User: A phenylalanine in a loop, just beyond a strand and near a helix, marks this site on an Lrp/AsnC family transcriptional regulator from Bacillota. What does a 72-residue minibinder need there?

Target: MEAEGILTGFHASVDPIQLGYHIKAYISLEISPAQKPEVYPFLRAHPNVLECDCVTGNYSVLLKVAFPSTMELDEFIGKLQHFGKTSTMIVFSTIVQNRGVVPE

Starting binder: NHREEELIEFIYNTLEKILAVILIMLREVRYELKNSPGGKAKKAVKKIMRQYLKQIIQLLKQLKERIEEYLQ

Advisor: The binder starts with its first helix against the target's helix and strands, and its second running along a strand to target Phe92. All structures here are modeled, and the binding outcomes are predictions drawn from them, not measurements. Each variant is compared with the parent, the best design so far.

User: Take Tyr31→Phe/Gln62→Tyr. Tyr31, in the binder's first helix, lies against target Gln81, Gly84 and Lys85, while Gln62, in the second, touches target Phe92. What happens?

Advisor: Predicted affinity rises, and this variant becomes the parent. Both new residues keep the same partners. The hydroxyl at 31 seems dispensable, and an aromatic ring at 62 may suit target Phe92, but neither change is tested alone.

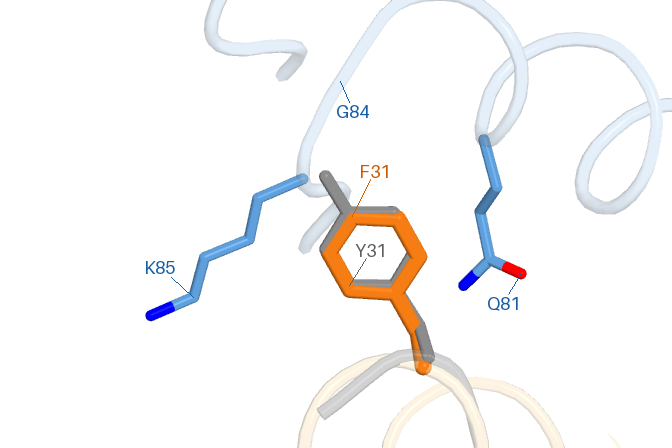
Binder Tyr31→Phe beside target Gln81, Gly84 and Lys85, with the old side chain gray, the new one orange and target residues blue. Dashes in these pictures mark polar contacts in a single prediction; the text goes by what most predictions agree on, which may be fewer bonds.

User: What about Leu23→Phe/Leu59→Ala? Leu23 in the first helix grazes target Thr70 and Asp74, and Leu59 in the second rests on target Phe92.

Advisor: Predicted binding is weaker, so the parent stays. Phe23 settles against target Thr70, and Ala59 still reaches Phe92. Alanine probably covers that ring less well, though the added bulk at 23 could also be responsible.

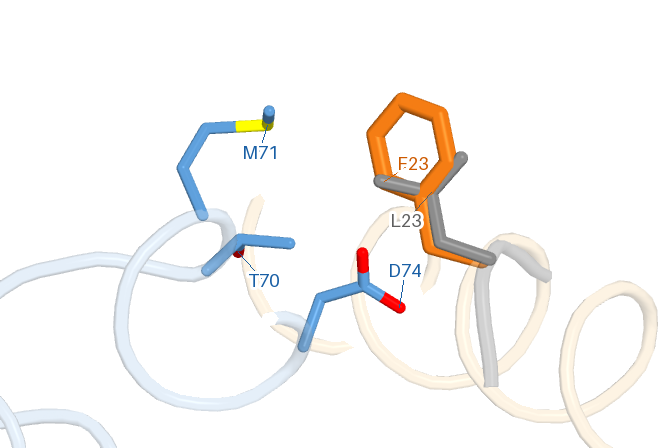
Binder Leu23→Phe beside target Thr70, Met71 and Asp74.

User: And Lys17→Leu/Gln51→His? First-helix Lys17 lies on target Ile90 and Phe92. Second-helix Gln51 hydrogen-bonds to target Ser87 and the backbone of Thr88.

Advisor: This pair strengthens predicted binding, and both changes carry forward. Leu17 keeps lysine's contacts and adds target Ile23, while His51 preserves both hydrogen bonds. A plausible reason is that leucine suits this greasy patch without bringing a charge into it, although histidine may contribute.

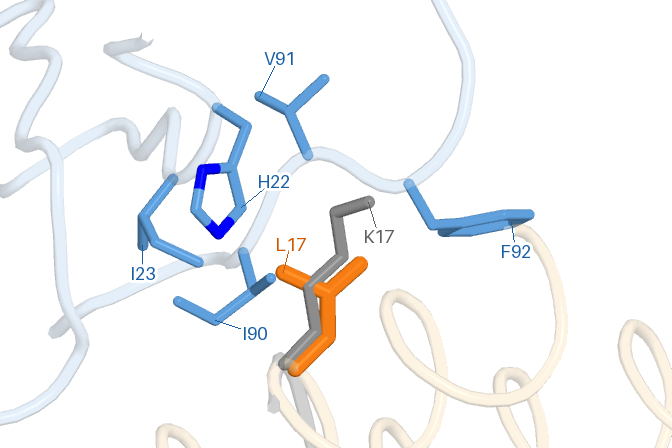
Binder Lys17→Leu among target Ile23, Ile90 and Phe92.

User: In Ala20→Leu/Lys61→Glu, the first-helix alanine sits against target Thr70, and the second-helix lysine has no lasting target contact. How does that fare?

Advisor: Predicted affinity falls, and neither change is kept. Leu20 reaches target Thr70 and Ile90, but binder Ile24 loses target Leu73. The larger side chain may wedge the helices apart.

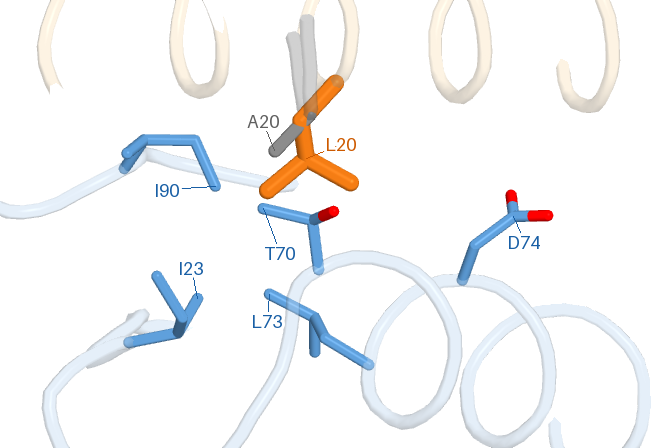
Binder Ala20→Leu near target Thr70, Leu73 and Ile90.

User: What of Leu17→Trp/Leu19→Pro/Leu59→Ile? Leu17 touches target Ile23, Ile90 and Phe92, nearby Leu19 brushes target Thr70, and Leu59 meets target Phe92.

Advisor: Predicted binding is far weaker, and the parent stands. Trp17 touches target Ile23, Lys24 and Ile90 but leaves Phe92, while Pro19 and Ile59 make no stable contact. Proline likely disrupts the first helix, and tryptophan may be too large for the patch.

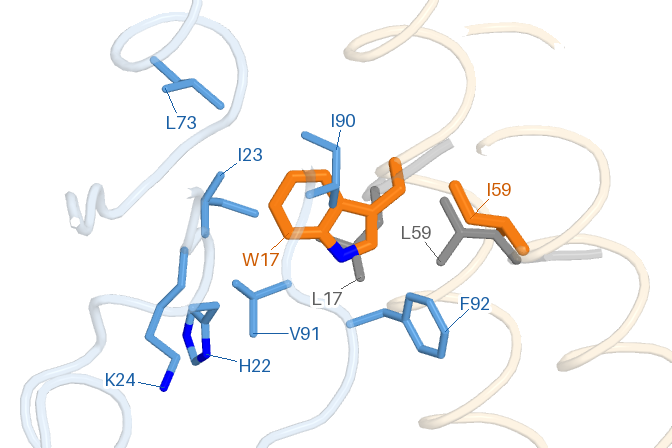
Binder Leu17→Trp/Leu59→Ile with target Ile23, Lys24, Ile90 and Phe92.

User: Consider Leu19→Tyr/Lys42→Glu. Leu19 only skims target Thr70, and Lys42, in the second helix, is off the interface.

Advisor: Predicted affinity is about the same, so the parent is retained. Tyr19 rests more fully on target Thr70, but that contact brings no evident benefit in this pairing.

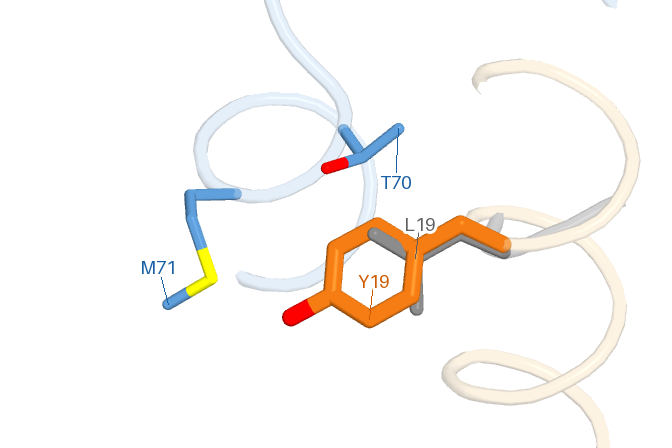
Binder Leu19→Tyr beside target Thr70 and Met71.

User: Suppose the variant is Leu19→Tyr/Val21→Ala/Leu59→Ile. Leu19 skims target Thr70, first-helix Val21 presses on target Ile90, and Leu59 on target Phe92.

Advisor: Predicted binding is stronger, and all three changes enter the parent. Tyr19 lies on target Thr70, Ala21 scarcely reaches Ile90, and Ile59 keeps Phe92. Elsewhere, binder Asn13 gains target His22, binder Tyr62 gains Ser93, and binder Glu16 adds a hydrogen bond to the Thr70 backbone. A smaller residue at 21 may let the binder settle closer, though the changes cannot be credited separately.

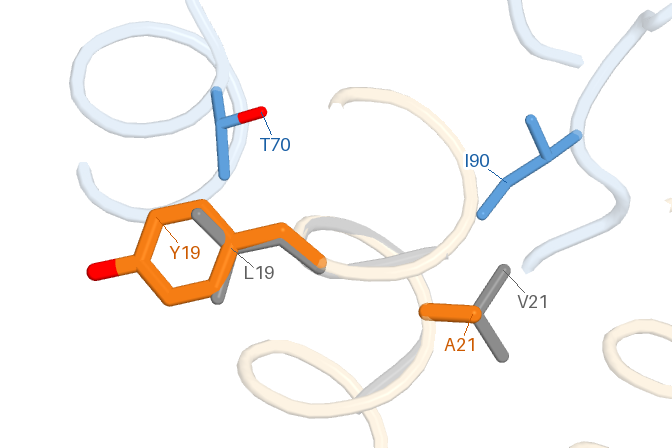
Binder Leu19→Tyr/Val21→Ala with target Thr70 and Ile90.

User: How about Ala20→Gln/Tyr52→Asn/Gln55→His? Ala20 touches target Thr70. In the second helix, Tyr52 lies on target Thr88 and hydrogen-bonds to its backbone, while Gln55 bonds to the backbone of both Thr88 and Ile90.

Advisor: Predicted affinity falls sharply, leaving the parent in place. The binder cannot be placed reliably, so its new contacts are unknown. Crowding at 20 and disturbed bonds to the target's strand are both possible causes.

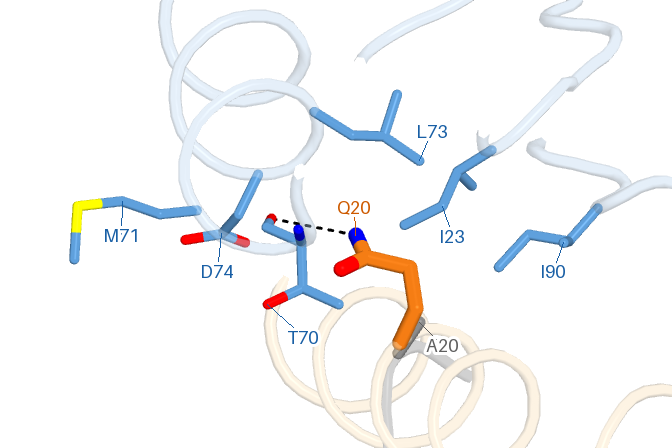
Binder Ala20→Gln with target Thr70, Leu73, Asp74 and Ile90.

User: What follows from Leu17→Val/Gln55→Ile? Leu17 covers target Ile23, Ile90 and Phe92, and Gln55 makes those backbone bonds.

Advisor: Much weaker predicted binding, and the variant is dropped. Val17 only grazes target Ile90 and Phe92, Ile55 has no steady partner, and binder His51 loses its bond to target Ser87. Valine is probably too short, and an isoleucine side chain cannot replace glutamine's hydrogen bonds.

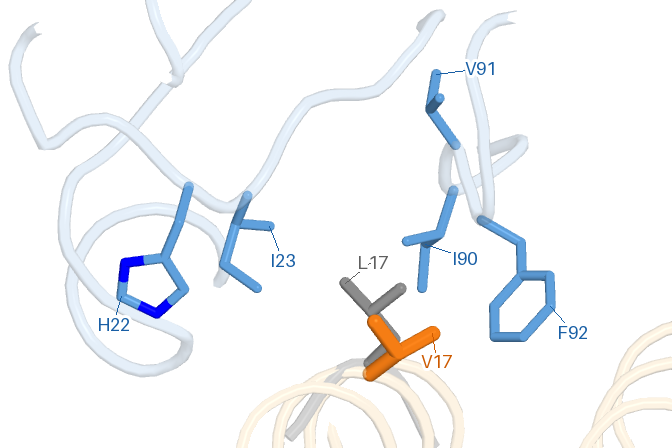
Binder Leu17→Val near target Ile23, Ile90 and Phe92.

User: Asn13→Asp/Glu32→Asp alters the first helix, where Asn13 touches target His22 and Glu32 just reaches target Lys85. What is the result?

Advisor: Predicted affinity holds roughly level, and the parent remains. Asp13 lets go of target His22, while Asp32 still brushes Lys85, suggesting that these peripheral contacts matter little.

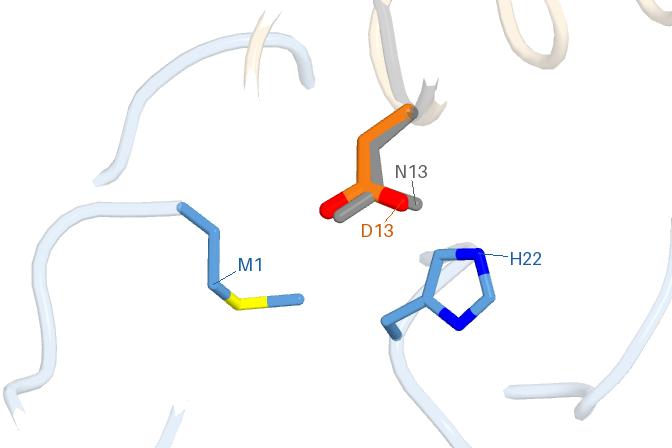
Binder Asn13→Asp with target Met1 and His22, the old binder overlaid on the new pose.

User: And Leu7→Phe/Lys42→Glu/Tyr62→Arg? Neither first-helix Leu7 nor Lys42 steadily touches the target, whereas Tyr62 lies against target Phe92 and Ser93.

Advisor: Predicted binding weakens, so these are set aside. Arg62 keeps only target Phe92, binder Asn13 loses His22, and binder Leu17 loses Ile23. Removing the ring at 62 is the likeliest cause, since the other changes lie outside the interface.

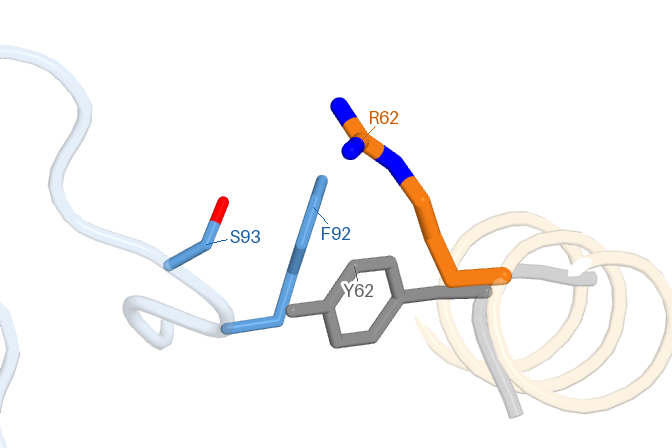
Binder Tyr62→Arg beside target Phe92 and Ser93.

User: What does Ile24→Met/Glu28→Tyr do? In the first helix, Ile24 nestles among target Leu73, Ile77 and Thr88, and Glu28 hydrogen-bonds to target Thr86.

Advisor: It brings a large fall in predicted affinity and is not kept. Met24 trades target Leu73 for Asp74, while Tyr28 lies along Thr86 to Thr88, bonding to both threonines. Binder Leu17 loses target Ile90, and binder Arg27 gains a bond to Gln81 but stops resting on Asp74 and Gly78. The new side chains may push the helix out of its seat.

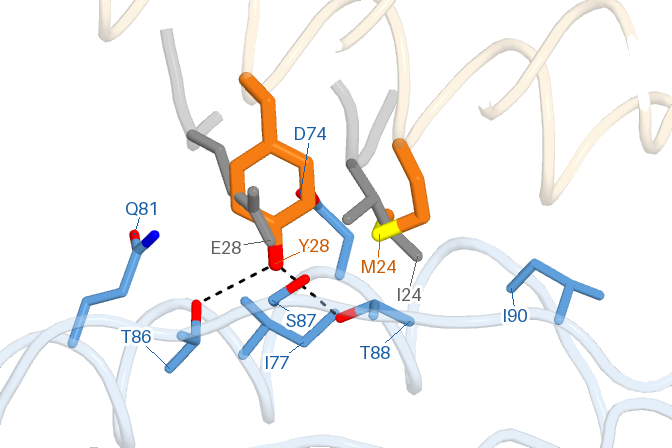
Binder Ile24→Met/Glu28→Tyr with target Asp74, Ile77, Thr86, Ser87 and Thr88.

User: Take Asn13→Asp/Tyr19→Gln/Tyr52→Leu. Asn13 touches target His22, Tyr19 touches target Thr70, and Tyr52 both covers target Thr88 and bonds to its backbone.

Advisor: Predicted binding is weaker than for the parent, which stays. Asp13 grazes target His22, Gln19 hydrogen-bonds to Thr70, and Leu52 hardly reaches Thr88. Binder Glu16 also loses its hydrogen bonds to target Thr70. The missing bonds at 52 and 16 may outweigh the new ones.

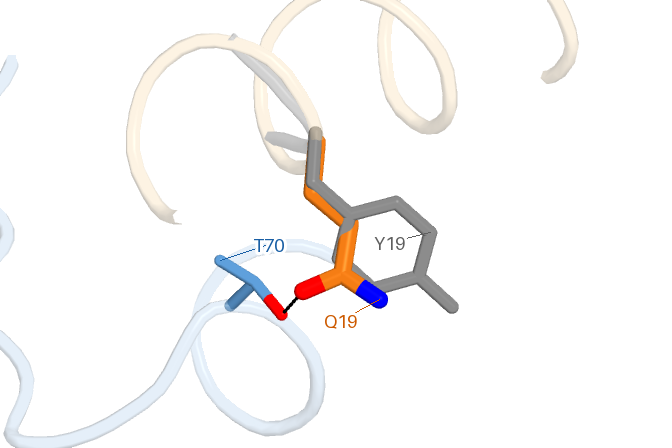
Binder Tyr19→Gln beside target Thr70, the old binder overlaid on the new pose.

User: How does Ala21→Asp/Leu23→Phe compare? Ala21 lightly touches target Ile90, and Leu23 now rests on target Thr70.

Advisor: Predicted affinity falls steeply, and both changes are discarded. Asp21 remains at the edge of target Ile90, Phe23 shifts to Asp74, and binder Asn13 and Glu16 lose interactions with target His22. A charge beside hydrophobic Ile90 is probably costly, though Phe23 also appears in an earlier variant with weaker predicted binding.

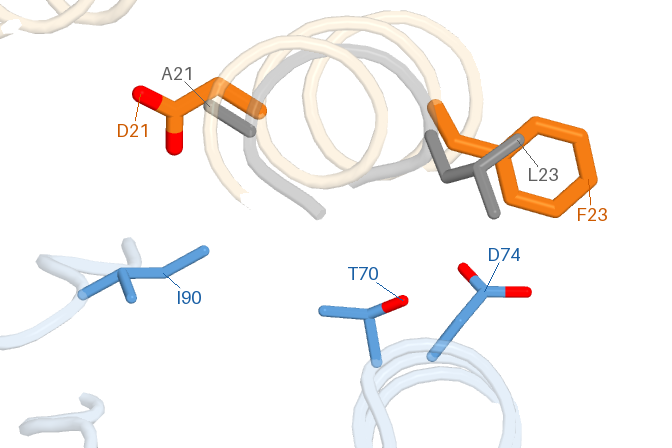
Binder Ala21→Asp/Leu23→Phe with target Thr70, Asp74 and Ile90.

User: What about Ile59→Trp/Tyr62→Leu? Both old residues contact target Phe92, and Tyr62 also meets Ser93.

Advisor: Predicted binding is much weaker, so the parent holds. Trp59 spans target Ile90 and Phe92, and Leu62 keeps only Phe92. Binder Leu17 loses target Ile23 and Ile90, which suggests that tryptophan displaces it, perhaps compounded by losing the ring at 62.

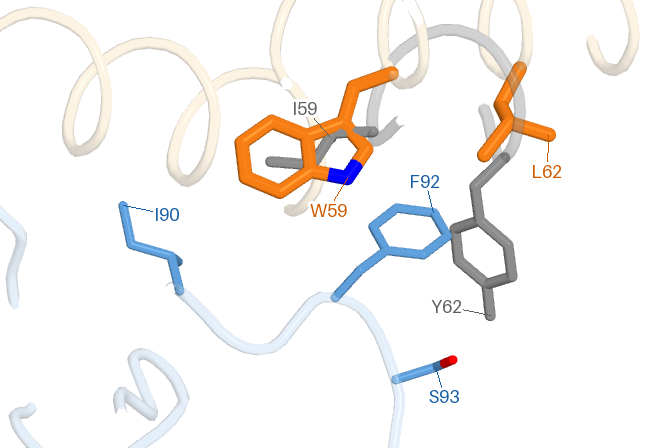
Binder Ile59→Trp/Tyr62→Leu near target Ile90, Phe92 and Ser93.

User: And Glu32→Lys/Tyr52→Met? Glu32 brushes target Lys85, while Tyr52 lies on target Thr88 and bonds to its backbone.

Advisor: Predicted affinity falls, and the parent is unchanged. Lys32 puts a positive charge near target Lys85, and Met52 only skims Thr88, without the hydrogen bond. Repulsion and the lost bond could each contribute, despite new bonds from binder Glu28 to target Thr88.

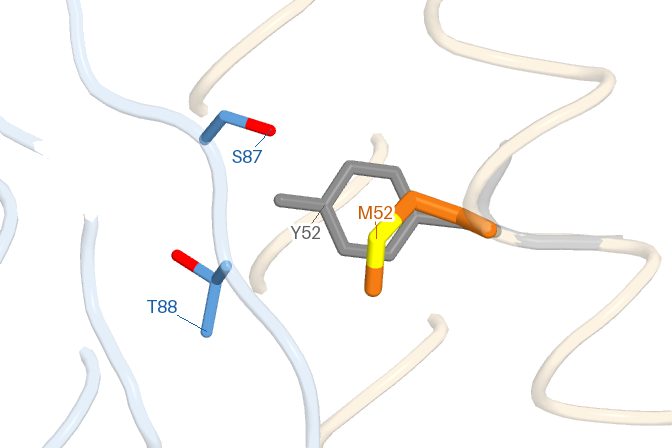
Binder Tyr52→Met beside target Ser87 and Thr88.

User: Which design comes out best overall?

Advisor: The one carrying Lys17→Leu/Leu19→Tyr/Val21→Ala/Tyr31→Phe/Gln51→His/Leu59→Ile/Gln62→Tyr. Its predicted binding is far stronger than the starting binder's, and its interface is modeled with confidence.

Final binder: NHREEELIEFIYNTLELIYAAILIMLREVRFELKNSPGGKAKKAVKKIMRHYLKQIIQILKYLKERIEEYLQ

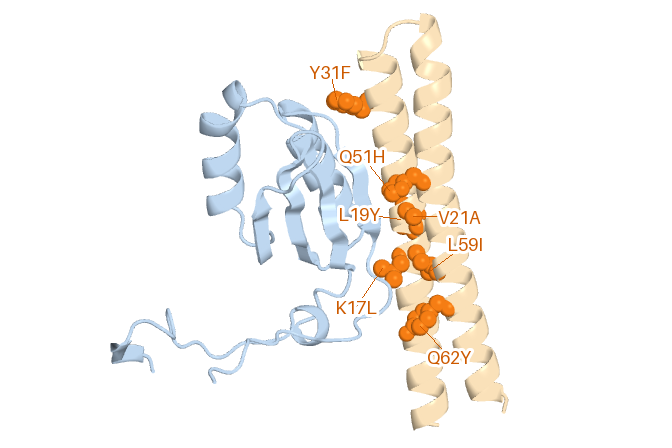
The whole final complex, with the target pale blue, the binder pale orange and side chains that differ from the start as orange spheres.

User: So what does this target want from a binder?

Advisor: The predictions favor moderately sized hydrophobic residues around target Ile23, Ile90 and Phe92: leucine at binder position 17 and isoleucine or leucine at 59, with an aromatic ring at 62. Along the target strand from Thr86 to Ile90, they favor hydrogen-bonding side chains, supplied by binder Glu28, His51, Tyr52 and Gln55. Against the target helix, the best design keeps binder Ile24 on Leu73 and Ile77, and binder Arg27 in a salt bridge with Asp74. Binder Glu16 bonds to target His22 and Thr70, though like Arg27 it is never varied. Small residues at 20 and 21 appear to allow a close fit.

Because the changes come in groups, these preferences are inferences. On that footing, the predictions favor avoiding proline in the first helix, tryptophan at 17 or 59, extra bulk at 20, 23 or 28, a negative charge at 21, a positive one near target Lys85, and side chains at 52 or 55 that give up the bonds to the target's backbone.